# Designing a nanobody against a rose leucine-rich repeat domain

The target was a putative leucine-rich repeat domain of an L domain-containing protein from Rosa.

Target sequence: MELVTVLNIFTSIDFSCNRFNGSIPEKIGELKSLHALNLSNNALTGVVPSSLCNLSQLESLDLSKNKLSGQIPPALTKLTFLAFLNLSYNQLVGRIPSGAQFSTFDAASFKGNKGLWGLH

Starting nanobody, numbered sequentially along its chain: QVQLVETGGGLVQAGGSLRLSCAASGRFSSLNVMAWFRQAPGTEREFVALIFFNGFALYADSVKGRFVISRDNDKNMAYLQMNSLKSEDTAIYYCGAIEARLSGSRISLDNVDYWGQGTQVTVSS

Computed backbone of the complex, before any changes:
């Protein structure tokens, strides 16, 4: 049995409201069976990992109400099944990606990030 | 049935280090998540750190940069290396685990499947 086989069991993680700190590890991208990831309402810092683009089955992503910084990785536009996104109330900066599924998310998904700009 | 046994607690001076161990035994498929919680007198049990069996780890803000969680999947062990200890770290430390079979496809810290009985850590100033 390999680590990858065991990781393919998970389709949903809800770790919201847990006072987590530190950055979101790039290893999150190894949880390839994920359809839903909720890390909202914690004290997470650092960047939104671009490895999240490897979660090709992801339908729901909630990283809201943290202290995440940096730009939203443009690679997240590759998440073609993403139907729900919440990055609100962080310290994100730069242009909101405009391609693919990102054009379907309204302003509520990005509010509370003073440094973000774009068509939402 | 799964049993979690914590070891490694004790008395240590502020600024010191301790390493806690949690041994899982019994009948289980795999422990998706192993985690450490702690409870000081008069408080609710609070999250400290968790680790997936692929090494993906998350930490509470209160232990930022001071604690390191690790695991040995072959031995079904989790470890908590506690450095730069403060008097505020005094608590009973509990190991918790989420089993793949019981958790199914969904994982949440609100549904930890197994708890240990805890080990006391006391940090003297």
């Amino acid at each position: 049995m390999e680590l990858v086989t065991v990781l393919n069991i998970f389709t949903s993680i809800d770790f919201s409201c847990n006072r987590f700190n530190g950055s979101i590890p790039e290893k999150i991208g190894e949880l390839k069976s994920l359809h839903a990831l909720n890390l909202s309402n914690n004290a997470l810092t650092g960047v939104v990992p671009s490895s999240l683009c490897n979660l090709s089955q992801l339908e729901s992503l909630d990283l809201s109400k943290n202290k995440l910084s940096g730009q939203i990785p443009p690679a997240l536009t590759k998440l073609t099944f993403l139907a729900f996104l919440n990055l609100s109330y962080n310290q994100l900066v730069g242009r909101i990606p405009s391609g693919a599924q990102f054009s379907t998310f309204d302003a509520a998904s990005f509010k509370g990030n003073k440094g973000l700009w774009g068509l939402h | 049935q799964v049993q979690l046994v914590e070891t490694g607690g004790g008395l240590v001076q502020a600024g010191g280090s301790l390493r806690l161990s949690c041994a899982a035994s019994g009948r289980f498929s795999s422990l998706n998540v192993m985690a450490w919680f702690r409870q000081a007198p008069g408080t609710e049990r609070e999250f400290v750190a968790l680790i997936f069996f692929n090494g993906f780890a998350l930490y509470a803000d209160s232990v930022k940069g001071r604690f390191v969680i690790s695991r040995d999947n072959d031995k079904n062990m989790a470890y908590l290396q506690m450095n730069s200890l403060k008097s505020e770290d005094t608590a009973i430390y509990y190991c918790g685990a989420i089993e793949a079979r019981l958790s199914g496809s969904r994982i949440s810290l609100d549904n930890v499947d197994y708890w240990g009985q805890g080990t006391q850590v006391t940090v003297s100033s």

Nothing here was measured: both the structures and the effects on binding came from a prediction model.

## CDR2 at the target's F15 and F20

Round 1 tested L58T in the binder's CDR2, where the leucine rested against the target's F15 and F20. The mutation appeared highly detrimental to predicted binding. The variant could not be placed on the target with confidence, so its contacts were unknown. Threonine is shorter and more polar than leucine and probably covered the two rings poorly.

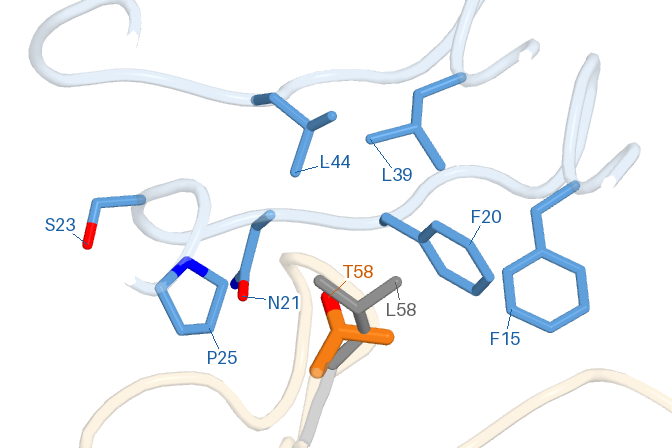
L58T laid onto the parent's pose near the target's F15 and F20, with the old side chain gray, the new one orange and target residues blue. Throughout, dashed lines are the polar contacts of just the one model drawn; only those that persist from model to model count as bonds in the text.

Round 2 tried L58Y at the same contact with F15 and F20. With tyrosine in place, the binder was predicted to underperform the parent sequence by a wide margin. Again no reliable pose emerged. Aromatic rings often pair well, but this site seemed to suit leucine's size and shape better than a larger, rigid ring bearing a hydroxyl.

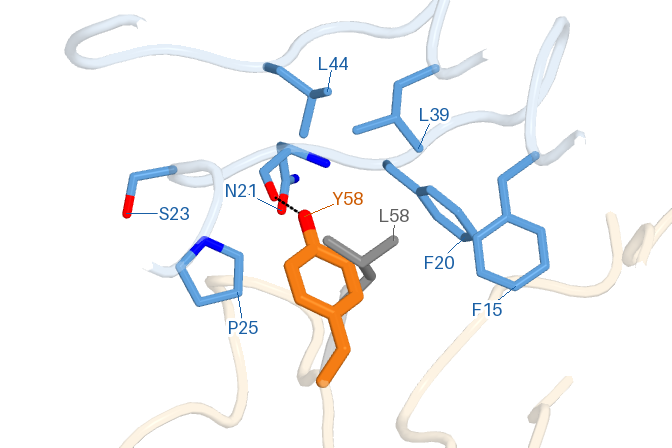
L58Y beside the target's F15, F20 and P25.

## The target's S12–D14 strand and the flanking CDR2 contacts

Round 3 combined F56N in CDR2 with R106M in CDR3. The binder's F56 lay against the target's P25 and I28, while R106 touched S12 and formed a salt bridge with D14. The variant's predicted affinity sank below that of the parent sequence. Its binding mode was uncertain. Losing either a hydrophobic ring or a positive charge could have been costly, and the two effects could not be separated.

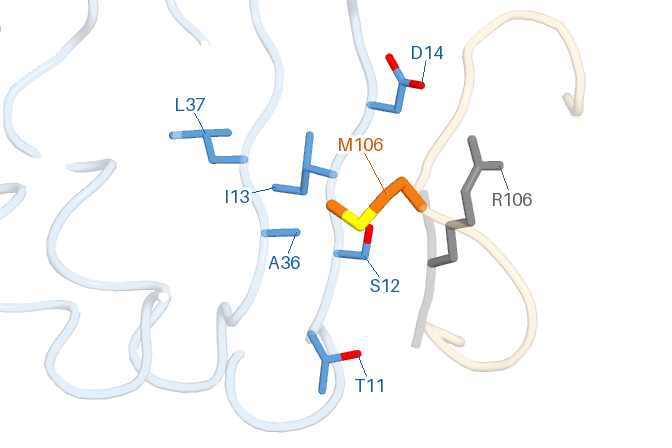
R106M laid onto the parent's pose, with the target's S12, I13 and D14.

Round 4 introduced S108L in CDR3, where the serine only grazed the target's D14 and F15. Modelled binding with S108L worsened. No trustworthy structure was available to explain why, though a bulky hydrophobic group may have crowded the loop or sat poorly beside the charged D14.

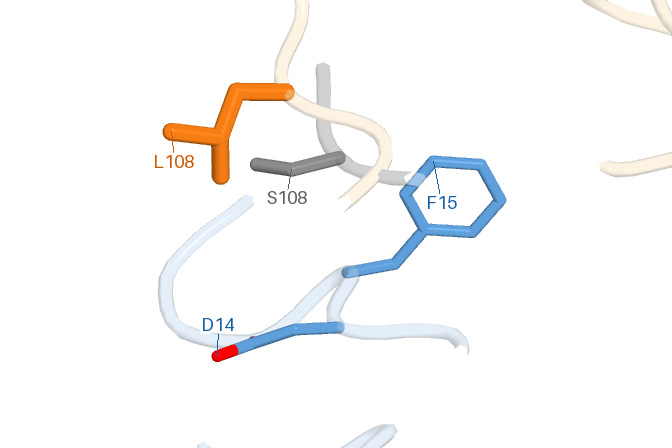
S108L next to the target's D14 and F15.

Round 5 paired N54S in CDR2 with I107V in CDR3. The binder's N54 touched the target's L3 and L7 and hydrogen-bonded to E30 and the backbone of K27. Its I107 contacted the target's F10 and F15 and made backbone hydrogen bonds with S12 and D14. The pair appeared strongly detrimental to predicted binding, and the complex was left unresolved. Both mutations shortened a side chain, so either polar reach or hydrophobic contact may have been lost.

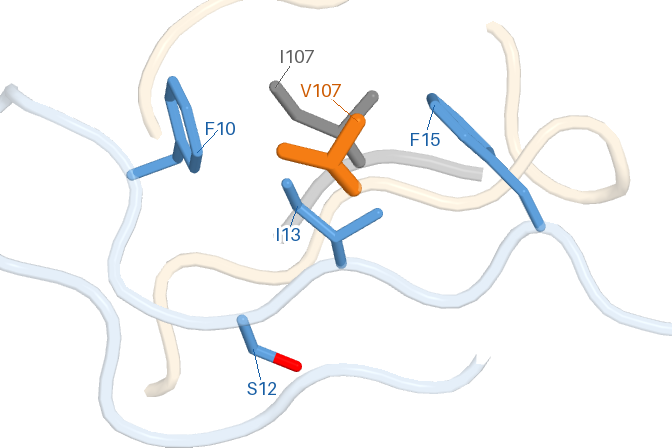
I107V among the target's F10, S12, I13 and F15.

Round 6 tested L109H in CDR3, where the leucine lay against the target's F15, N18 and F20. With L109H in place, the binder was expected to underperform the parent sequence. The model gave no dependable pose. A polar imidazole was plausibly a poorer partner for the two phenylalanines.

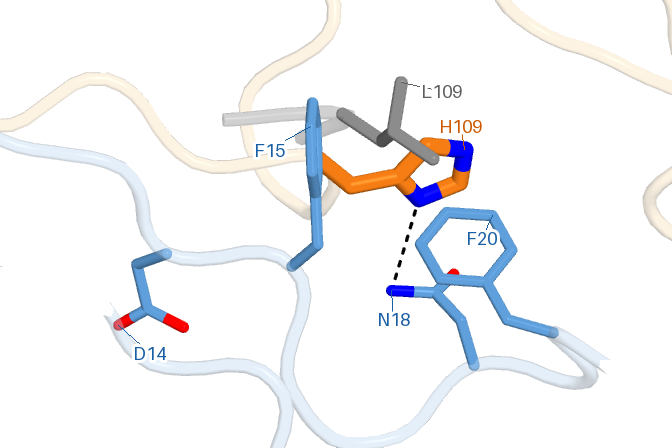
L109H near the target's F15, N18 and F20.

Round 7 replaced the same leucine, still facing F15, N18 and F20, through L109S. The variant's computed affinity fell below that of the parent sequence, and its placement was also unclear. Since both a large and a small polar residue fared worse, the position probably needed hydrophobic character.

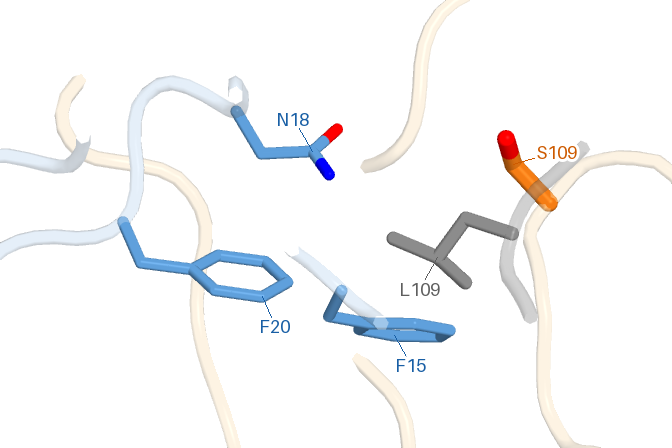
L109S with the target's F15, N18 and F20.

## CDR2 across the hydrophobic face

Round 8 tested F52L in CDR2, where the ring packed against the target's F10, I13, F15 and L31. Predicted binding with F52L improved, and the variant became the parent sequence. The leucine only brushed those four residues. Elsewhere, the binder's F56 gained contact with the target's K27, and its L109 lost contact with N18. Lighter packing did not obviously explain the gain, but a smaller side chain may have let the neighbouring residues settle more comfortably.

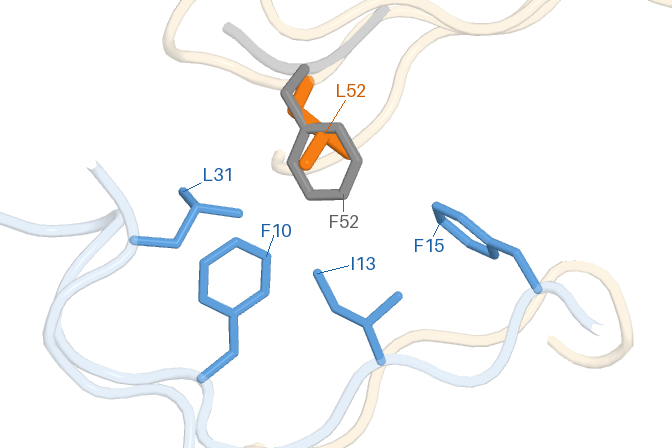
F52L facing the target's F10, I13, F15 and L31.

Round 9 combined F56Y and L58A in CDR2. The binder's F56 now touched the target's P25, K27 and I28, and L58 still covered F15 and F20. Together the mutations appeared very damaging to predicted binding, and no credible pose was found. Cutting L58 back to alanine was a plausible cause, given the earlier results there, but the added hydroxyl at position 56 could also have contributed.

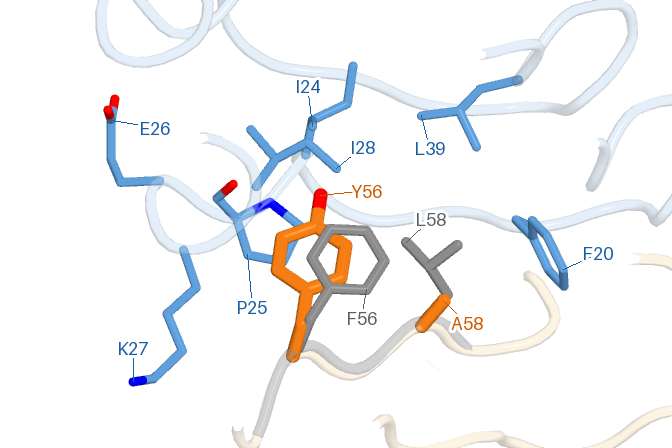
F56Y and L58A laid onto the parent's pose, with the target's F20, P25, K27 and I28.

Round 10 brought together L50V and Y59N, also in CDR2. At this stage the binder's L50 touched the target's F15, and Y59 shared a backbone hydrogen bond with N21. With both mutations in place, the binder was predicted to outperform the parent sequence, and both were carried forward. V50 contacted F15 and F20, and N59 kept the bond to N21. The binder's I107 also reached the target's I13, while L58 lost F15 and D61 lost a backbone hydrogen bond to N21. The smaller side chains may have seated the loop better, although this round could not divide the credit between them.

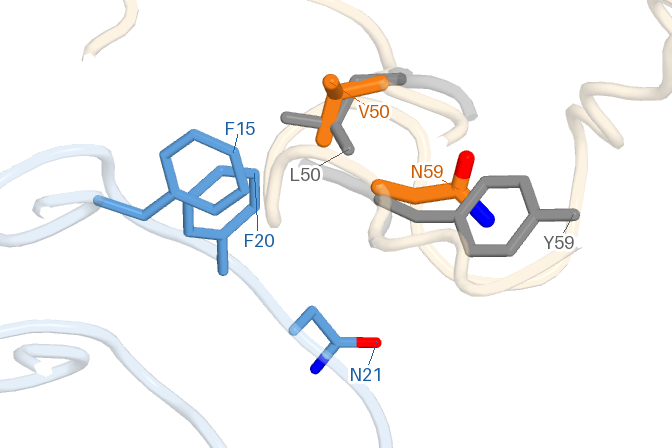
L50V and Y59N near the target's F15, F20 and N21.

## CDR3 along the target strand

Round 11 tested S105V in CDR3. The serine touched and hydrogen-bonded to the target's T11, and its backbone paired with those of T11 and S12. The variant's predicted affinity rose above that of the parent sequence, which it then replaced. V105 packed against the target's F10 and I13, and its backbone now paired with S12 and D14.

The neighbouring residues shifted too. The binder's R106 moved its packing from the target's S12 to D14, and I107 gave up F10 and its backbone bond to S12. In CDR2, F56 gained contact with the target's I24, and L58 regained F15. Valine is hydrophobic and favors extended strands, so it probably supported this new pairing while covering nonpolar surface that serine suited less well.

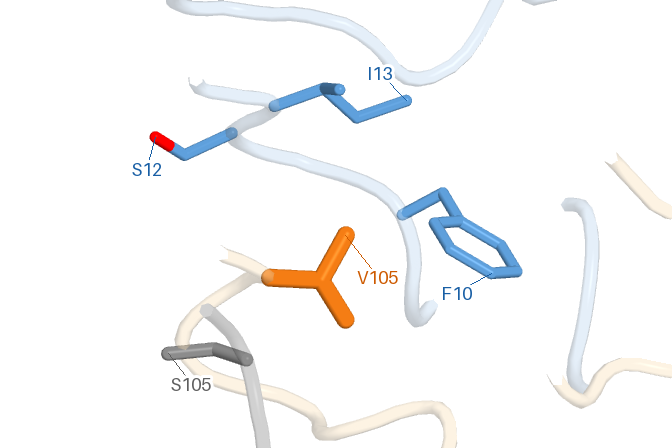
S105V with the target's F10, S12 and I13, the previous binder laid onto the new pose.

## CDR2 from the target's F20 to the K27–E30 helix

Round 12 tested F56W, at a binder position that by then touched the target's F15, I24, P25, K27 and I28. Modelled binding with F56W worsened sharply. The tryptophan kept F15, P25 and I28 and reached L39, but lost I24 and K27. The binder's N54 lost its hydrogen bonds to K27 and E30, and V50 lost F15. New contacts from the binder's L31 to the target's I9, and from the A60 backbone to N21, evidently did not compensate. The larger ring probably pushed CDR2 out of position.

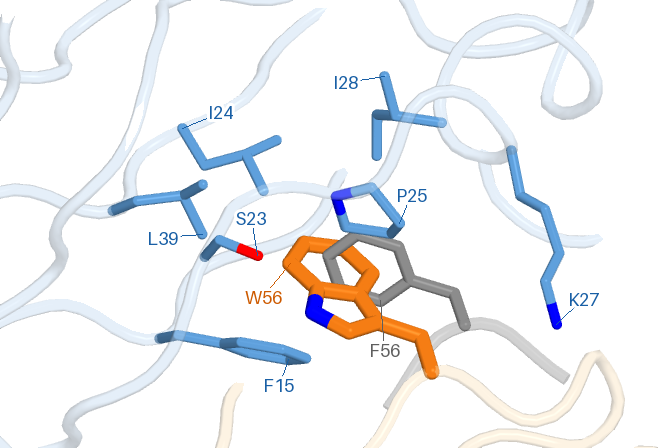
F56W among the target's F15, I24, P25, K27, I28 and L39.

Round 13 tested N59Y, restoring the original residue where the binder's asparagine made a backbone hydrogen bond with the target's N21. The mutation appeared highly detrimental to predicted binding. That bond survived, but the binder's N54 lost its bond to the K27 backbone and F56 lost I24. In this background, asparagine at position 59 was clearly preferred. The contacts at the site itself did not show why, which suggested an indirect effect on how CDR2 sat.

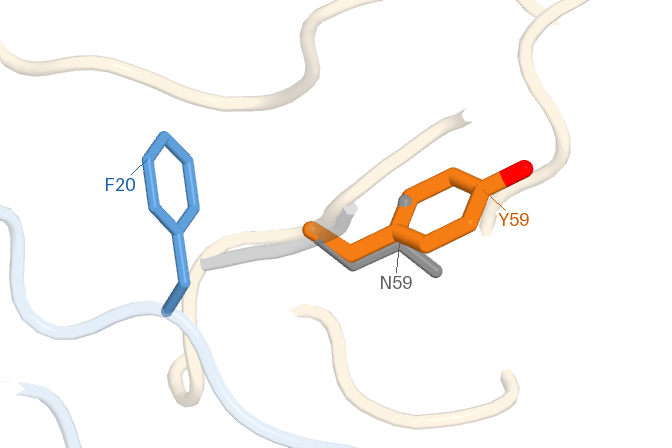
N59Y with the target's F20.

Round 14 returned to the binder's contact with the target's F15 and F20 through L58D. With aspartate in place, the binder was predicted to fall far short of the parent sequence. It had no well-defined pose. Burying a carboxylate against two phenylalanines would be costly, consistent with a site that wanted a nonpolar residue of about leucine's size.

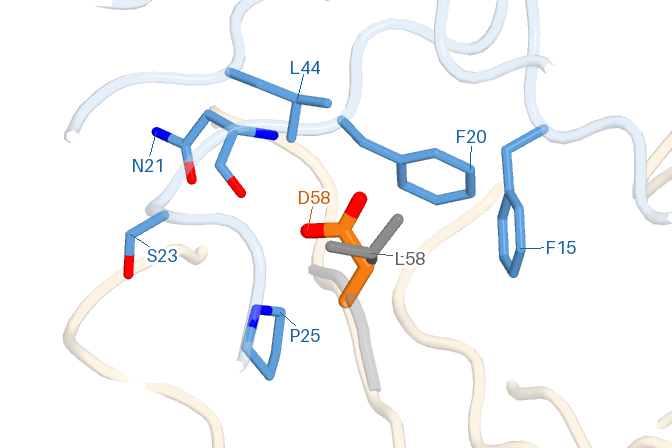
L58D laid onto the parent's pose near the target's F15, F20 and P25.

Round 15 tested N54H, where the binder's asparagine hydrogen-bonded to the target's E30 and the backbone of K27. The variant's computed affinity sank far below that of the parent sequence. Histidine kept the K27 bond and leaned against the target's E30 and L31, but no longer hydrogen-bonded to E30. The binder's F56 also lost I24 and K27. The ring probably could not reproduce the compact amide's geometry without disturbing its neighbour.

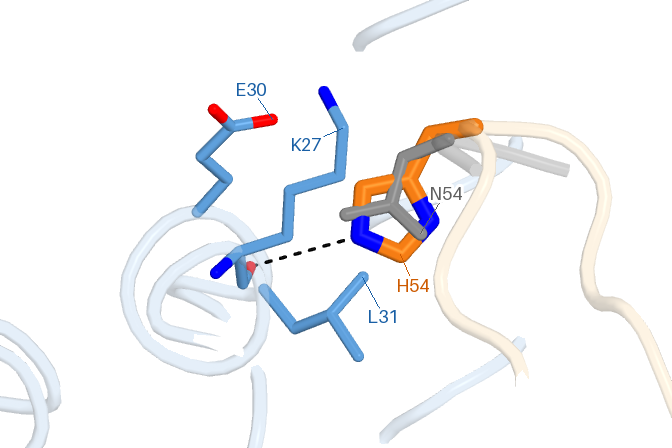
N54H beside the target's K27, E30 and L31.

## The interface as a whole

The best design came from round 11 and carried L50V, F52L, Y59N and S105V. It was predicted to bind far better than the starting nanobody, with a confidently modelled interface.

Final sequence: QVQLVETGGGLVQAGGSLRLSCAASGRFSSLNVMAWFRQAPGTEREFVAVILFNGFALNADSVKGRFVISRDNDKNMAYLQMNSLKSEDTAIYYCGAIEARLSGVRISLDNVDYWGQGTQVTVSS

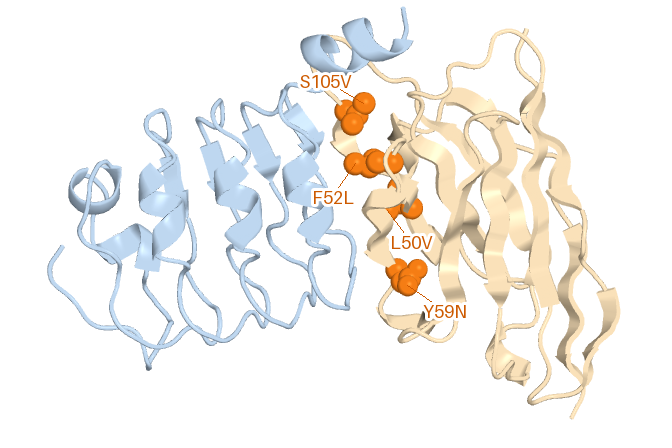
The final complex, with the target pale blue, the binder pale orange and the side chains that differ from the start as orange spheres.

The predictions favored a binder that covered the target's F15 and F20 with medium-sized aliphatic side chains. V50, L58 and I107 touched both rings, and L52 touched F15. Nearby, the binder's F56 fitted against the target's I24, P25, K27 and I28, and F53 covered V6, F10 and L31. Leucine was also preferred at binder position 109, although it was no longer among the final contacts.

Around this core, the predictions favored backbone pairing and well-placed polar groups. The binder's V105 and I107 paired with the target's S12–D14 strand, with the valine side chain on F10 and I13 and R106 forming a salt bridge to D14. The binder's N54 bridged the target's E30 and the K27 backbone, while N59 and the framework residue D61 held N21 and the R19 backbone.

The predictions argued against polar, charged or aromatic replacements at binder position 58, polar residues at 109 and leucine at 108. They also disfavored extra bulk in CDR2, where leucine beat phenylalanine at 52, and histidine at 54, tryptophan at 56 and tyrosine at 59 all fared much worse than the smaller residues they replaced.